A nanobody against succinate dehydrogenase assembly factor 2

The surface covered by this nanobody was mostly helical, with acidic and basic side chains surrounding a hydrophobic patch. It belonged to mitochondrial succinate dehydrogenase assembly factor 2 from Obtectomera. Nothing here was made or tested, and all structures and binding effects were computed.

The target sequence: MLENDLLLSTFAKKYLDDFSEEQTMMYDRLINSPSNDWDIFYWIVEKKPTPKEFDNEIMNLLKRHAKNEERTALRQPDLH

The starting nanobody: QVQLVESGGGLVQAGGSLRLSCAASGNLGSINIWGWYRQTPGSQRELVATIFSANGRFAGNTNYVDSVKGRFTISGDNAKNTVYLQMSSLKPEDTAVYYCNLENFYFGTSERYDYWGQGTQVTVSS

Numbering ran sequentially along each chain, without an antibody scheme. Every substitution was in the binder, and each design was built from and compared with the parent sequence, the best up to that point.

Design 1. T109L, in CDR3, was modeled and appeared to impair binding severely. The threonine had only grazed target D55, N56, E57 and N60, and the leucine variant could not be placed reliably. A larger, greasy side chain may have suited these polar surroundings poorly.

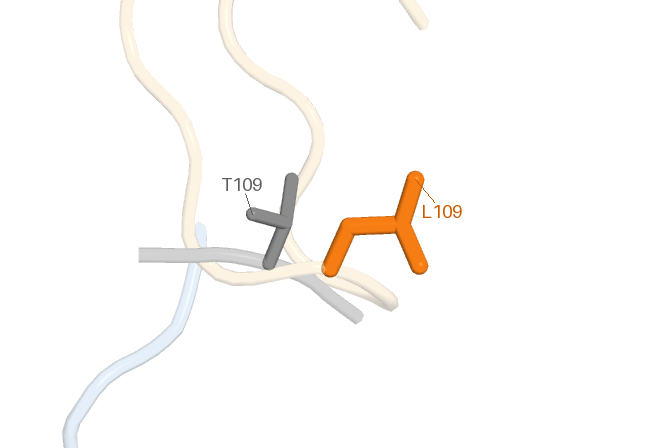
T109L on the parent's pose, with the old side chain gray and the new one orange; target residues, blue in these close-ups, were too distant to draw. Each close-up shows one of several predicted models, with close polar atoms joined by dashes; some don't hold up in repeat predictions, and the text doesn't count them.

Design 2. The predicted interaction of S30D+A54R+E103D+T109A lost strength against the parent, and its pose was uncertain. Binder S30 had hydrogen-bonded to target E57, which an aspartate might repel, while shortening binder E103 could have strained its salt bridge to target R64. Binder A54 and T109 had made only glancing contact. No single substitution could be blamed.

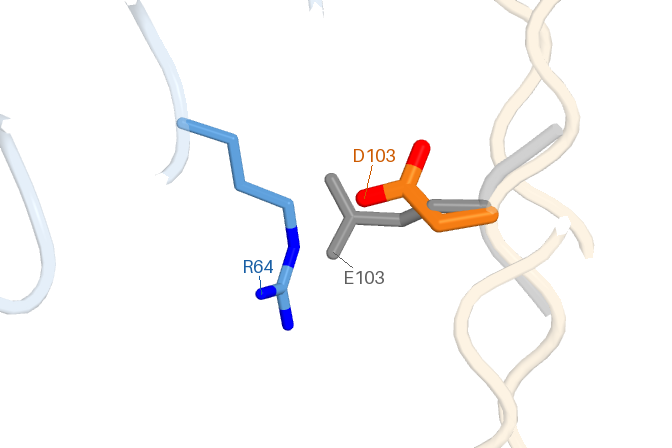
E103D superimposed on the parent's pose, with target R64.

Design 3. I31F, in CDR1, was predicted to bind tighter than the parent. Isoleucine had rested against target E57 and L61; phenylalanine kept those and also reached F19, Q23 and I58. The ring probably covered the hydrophobic patch more fully. Binder A54 also settled against target D18, and binder S110 gained a backbone hydrogen bond with target D55. This became the parent.

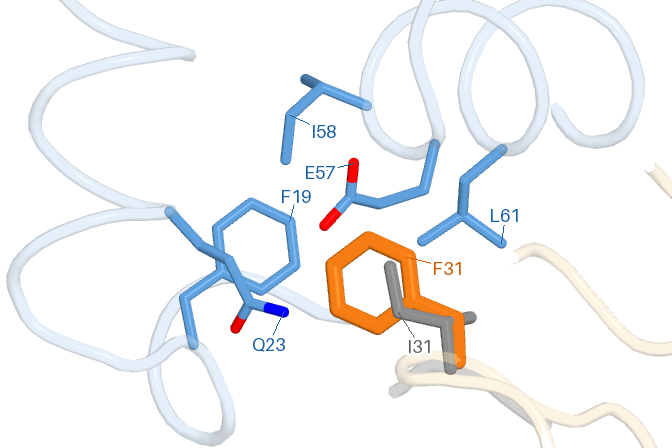
I31F with target F19, Q23, E57, I58 and L61.

Design 4. F31I+F105Y was computed to be the weaker binder. Restoring isoleucine gave up target F19, Q23 and I58. In CDR3, binder F105 had lain against target E57, N60, L61 and R64, and tyrosine kept only E57 and N60. Both changes reduced hydrophobic contact, so either could have contributed.

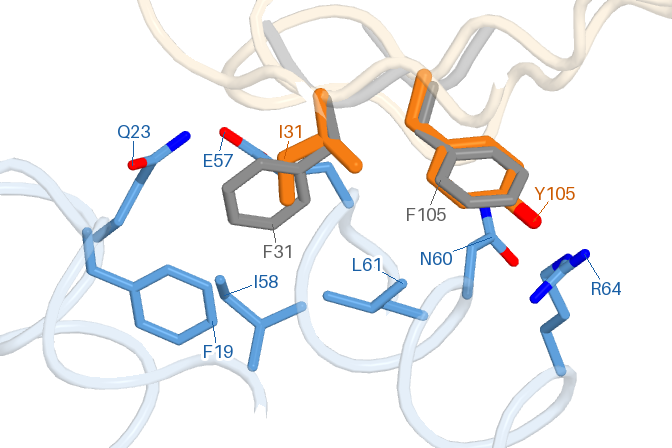
F31I+F105Y with target F19, Q23, E57, I58, N60, L61 and R64.

Design 5. With Y106P+F107H+G108E+S110D in CDR3, predicted binding improved. Binder F107 had leaned on target E22, M26 and E57; histidine stayed against M26 and E57 and hydrogen-bonded to both glutamates. Binder P106, like the tyrosine, hardly met the target, but may have stiffened the loop. The backbone of binder T109 now bonded to target D55 and N60, as that of S110 had, and the E111 backbone also reached N60. The new acids, E108 and D110, sat near the like charges of target E22 and D55, respectively. The substitutions shared the credit and were carried forward together.

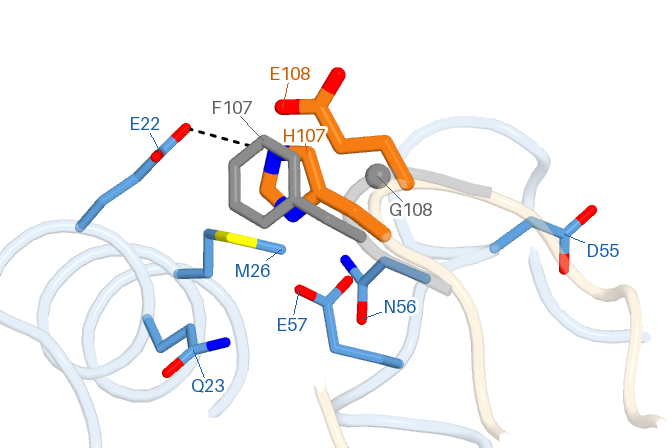
F107H+G108E with target E22, Q23, M26, D55, N56 and E57.

Design 6. Modeling F31L suggested impaired binding. Leucine held on to target F19, E57 and L61 but fell short of Q23 and I58. Binder S30 and the backbone of binder E108 also lost their hydrogen bonds to target E57, so in this background the smaller side chain seemed to loosen neighboring contacts.

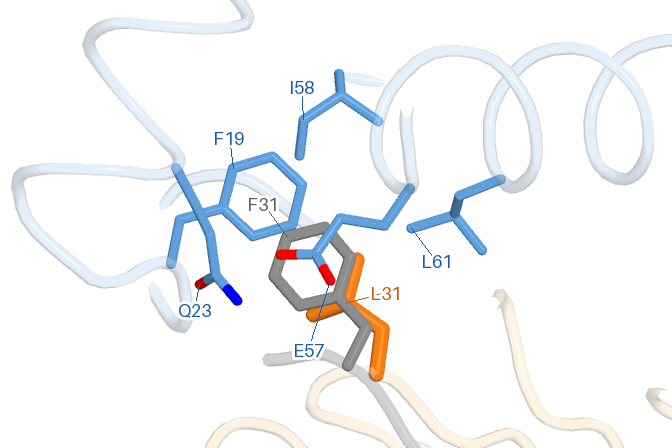
F31L with target F19, Q23, E57, I58 and L61.

Design 7. The N55Q variant, in CDR2, lost much of the parent's predicted strength and had no dependable pose. The asparagine had hydrogen-bonded to target Q23. Glutamine offered the same amide one carbon farther out, which suggested that reach mattered here.

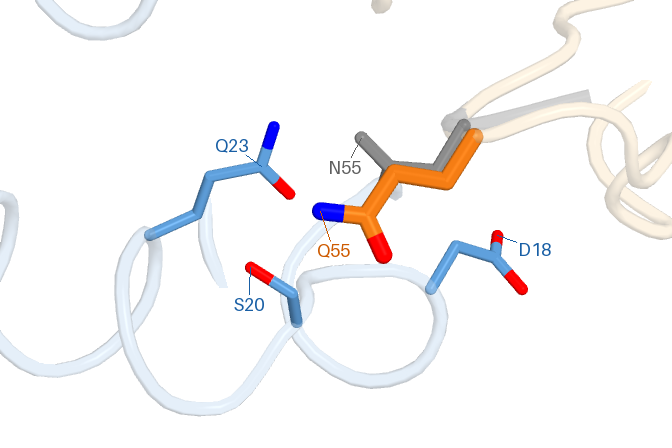
N55Q overlaid on the parent's pose, with target D18, S20 and Q23.

Design 8. F31Y+F52Q+F105L+R112S was expected to bind far more weakly, and its placement was unresolved. It replaced the phenylalanines that converged on target L61, including binder F52, which also covered target Y15 and D18. It further removed the salt bridge from binder R112 to target E46. The individual costs could not be separated.

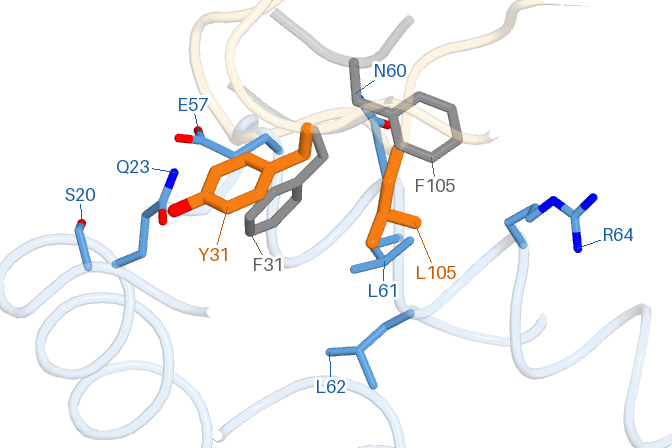
F105L+F31Y on the parent's pose, with target S20, Q23, E57, N60, L61, L62 and R64.

Design 9. S30R+N55L came out as a much weaker binder in the predictions, with no trustworthy pose. Binder S30 and N55 had hydrogen-bonded to target E57 and Q23, respectively. Leucine's side chain could form no such bond, and arginine, though opposite in charge to E57, may have been too long.

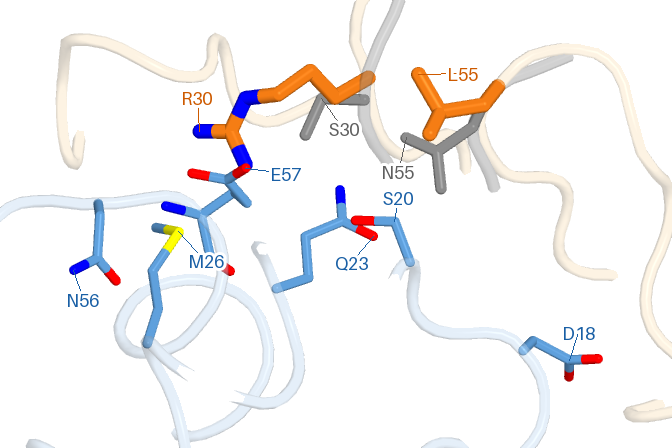
N55L+S30R on the parent's pose, with target D18, S20, Q23, M26, N56 and E57.

Design 10. For F31Q+E111Q, computed binding deteriorated sharply, and no clear pose emerged. A polar amide replaced the ring that had covered target F19, I58 and L61. Binder E111 had bonded to target N60 through its backbone, which glutamine could also do, making position 31 the likelier but unproven cause.

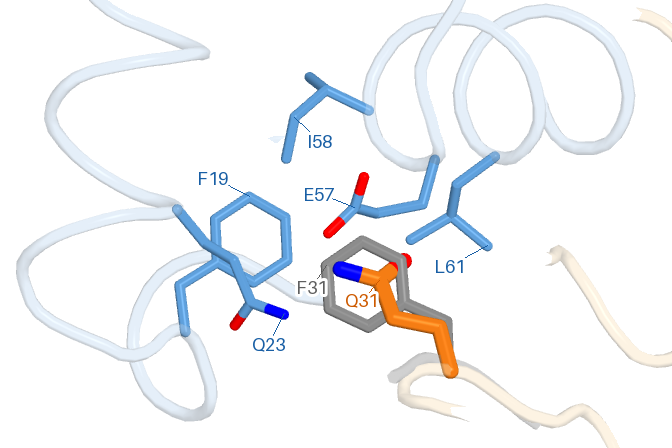
F31Q superimposed on the parent's pose, with target F19, Q23, E57, I58 and L61.

Design 11. P106L+D110S appeared to impair binding in the model. Leucine, like proline, only brushed target E57. Serine removed the like charge beside target D55 and bonded to N60 through its backbone, but gave up the packing against D55. Binder F105 lost target E57, and binder E111 lost its bond to target N60. A change in loop shape may have outweighed any relief of repulsion.

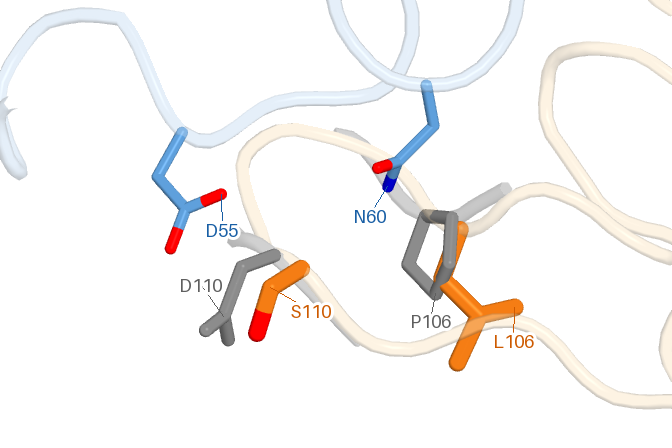
D110S+P106L with target D55 and N60.

Design 12. The modeled interaction of H107R fell far below the parent's, leaving its pose in doubt. Histidine had bridged target E22 and E57 while resting on M26. Arginine complemented those acids in charge, so the loss suggested that the compact ring's fit mattered more.

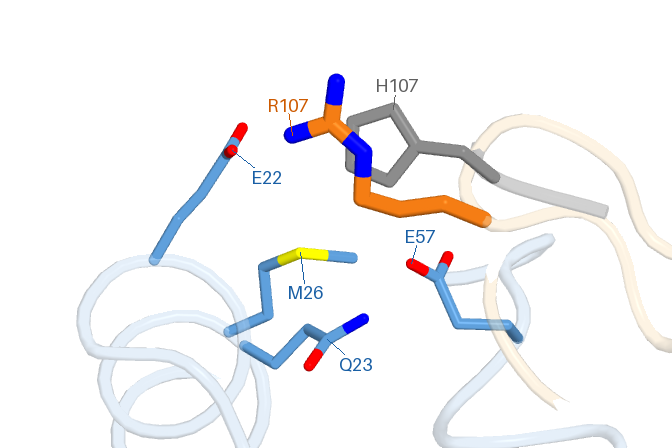
H107R overlaid on the parent's pose, with target E22, Q23, M26 and E57.

Design 13. R112S, in CDR3, was predicted to bind more weakly. Serine could not keep the salt bridge to target E46 and scarcely reached N60. Binder F105 also slipped off target E57 and L61, and binder H107 lost its hydrogen bond to target E22. The arginine seemed to anchor the loop, despite lying near the positive charge of target K67.

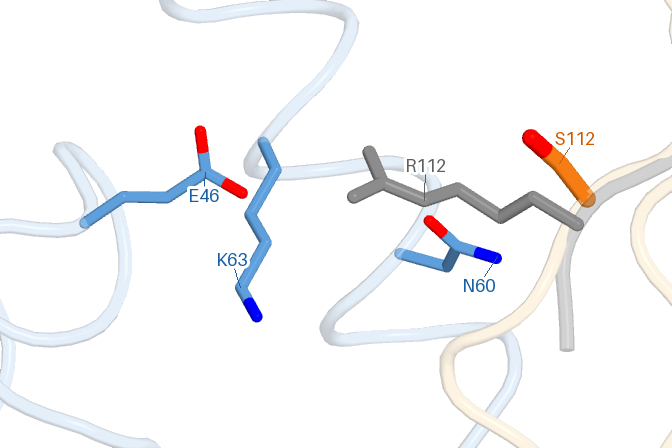
R112S with target E46, N60 and K63.

Design 14. F31L+T50I+H107Y+T109A was computed to be by far the weaker binder and could not be positioned with confidence. Tyrosine may have been too large for the histidine's place between target E22 and E57. Leucine had already reduced contact at position 31, binder T50 had no lasting target contact, and binder T109 had bonded through its backbone. The cause remained unassigned.

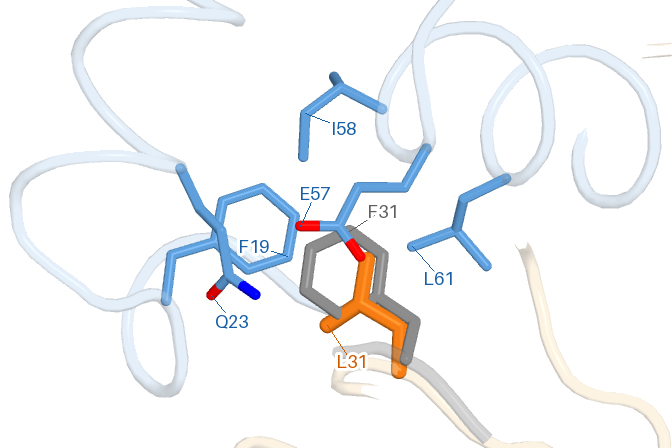
F31L with target F19, Q23, E57, I58 and L61.

Design 15. With P106I, predicted binding deteriorated. Both side chains merely skimmed target E57, yet the neighbors shifted. Binder F105 lost target E57, binder H107 lost target M26, and the backbone bond with target D55 moved from binder T109 to D110. As in design 11, this fitted a role for proline in shaping the loop.

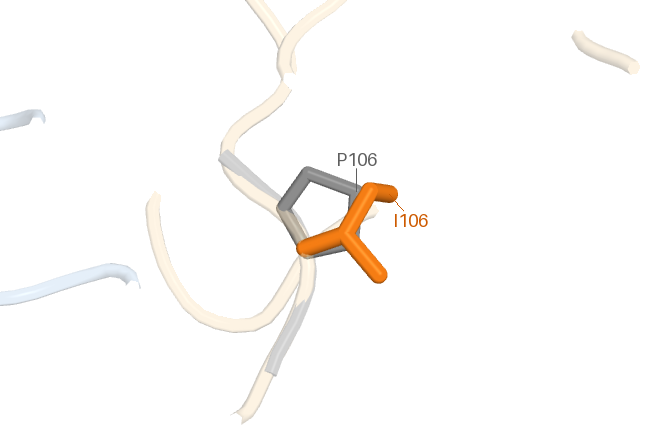
P106I, with no target residue near enough to draw.

Design 16. F31L+N104S was modeled and appeared to enhance binding. Leucine again touched target F19, E57 and L61 while giving up Q23 and I58. Binder I33 gained target Y15, and binder H107 lost target M26. Because F31L alone had weakened this same parent's predicted binding, N104S made the difference, at least alongside leucine. Neither asparagine nor serine at this CDR3 position held a steady target contact, so the contacts did not explain why. The pair entered the parent sequence.

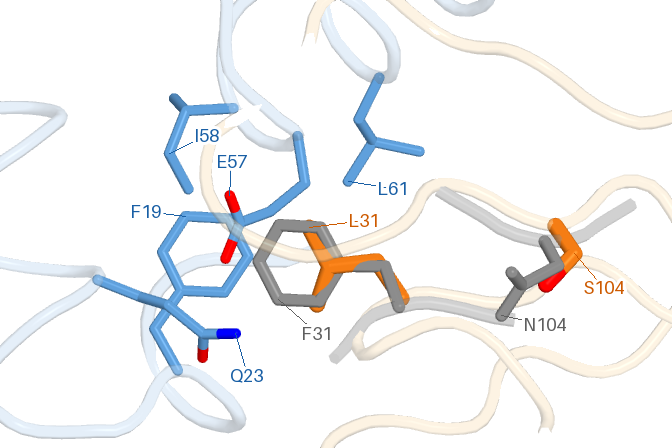
F31L+N104S with target F19, Q23, E57, I58 and L61.

Design 17. The predicted interaction of F52L+A59P+F105G+D110N weakened greatly, without a credible pose. The rings of binder F52 and F105, both against target L61, were removed. Proline could have distorted CDR2 where binder A59 met target D18. Any benefit of removing the charge beside target D55 was hidden among these changes.

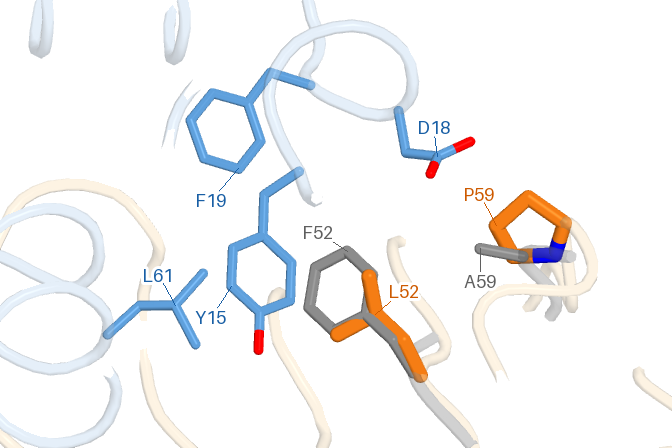
F52L+A59P on the parent's pose, with target Y15, D18, F19 and L61.

Design 18. L31R+F52I+F105L+R112F was expected to bind far more weakly, and its pose was unreliable. A charge replaced the leucine against target F19 and L61, aliphatic chains replaced the flanking rings, and the salt bridge to target E46 became impossible. Any of these could have contributed.

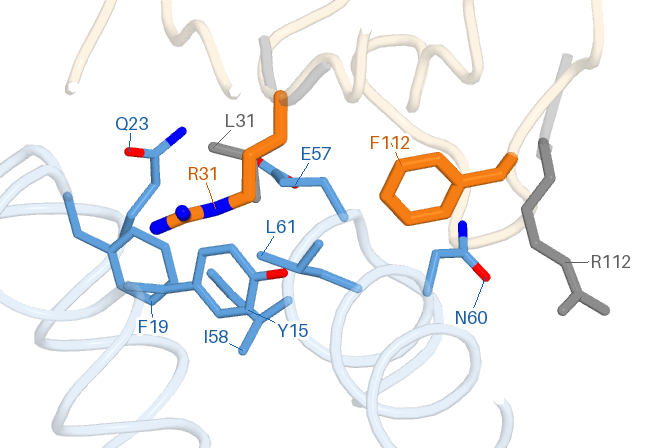
L31R+R112F on the parent's pose, with target Y15, F19, Q23, E57, I58, N60 and L61.

The best overall was design 16, which differed from the start by I31L+N104S+Y106P+F107H+G108E+S110D. It had a confidently modeled interface and far better predicted binding than the start.

Its sequence: QVQLVESGGGLVQAGGSLRLSCAASGNLGSLNIWGWYRQTPGSQRELVATIFSANGRFAGNTNYVDSVKGRFTISGDNAKNTVYLQMSSLKPEDTAVYYCNLESFPHETDERYDYWGQGTQVTVSS

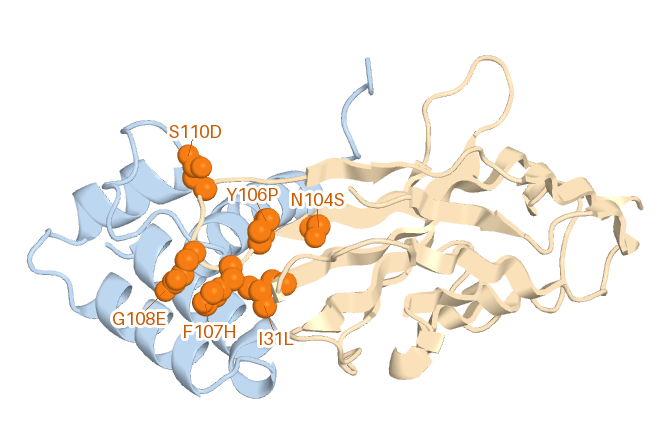
The final complex, with the target pale blue, the binder pale orange and side chains differing from the start as orange spheres.

The predictions favored hydrophobic cover around target Y15, F19 and L61. Binder position 31 did best with phenylalanine, or with leucine when paired with S104. Binder I33, F52 and F105 completed the cover, although those rings were never replaced singly.

Around that patch, the predictions favored closely fitting polar partners: binder S30 for target E57, N55 for target Q23, and H107 between target E22 and E57. Binder E103 and R112 formed salt bridges to target R64 and E46, respectively. Binder P106 appeared to shape CDR3, whose backbone from 108 to 111 bonded to target D55, E57 and N60.

The changes to avoid, by these predictions, were longer side chains at binder 55 and 107, leucine at 109, and loss of P106 or R112. Polar residues at 31 also fared poorly, though only in combinations. Charge alone was an unreliable guide on this surface, where the best design tolerated acids beside acids.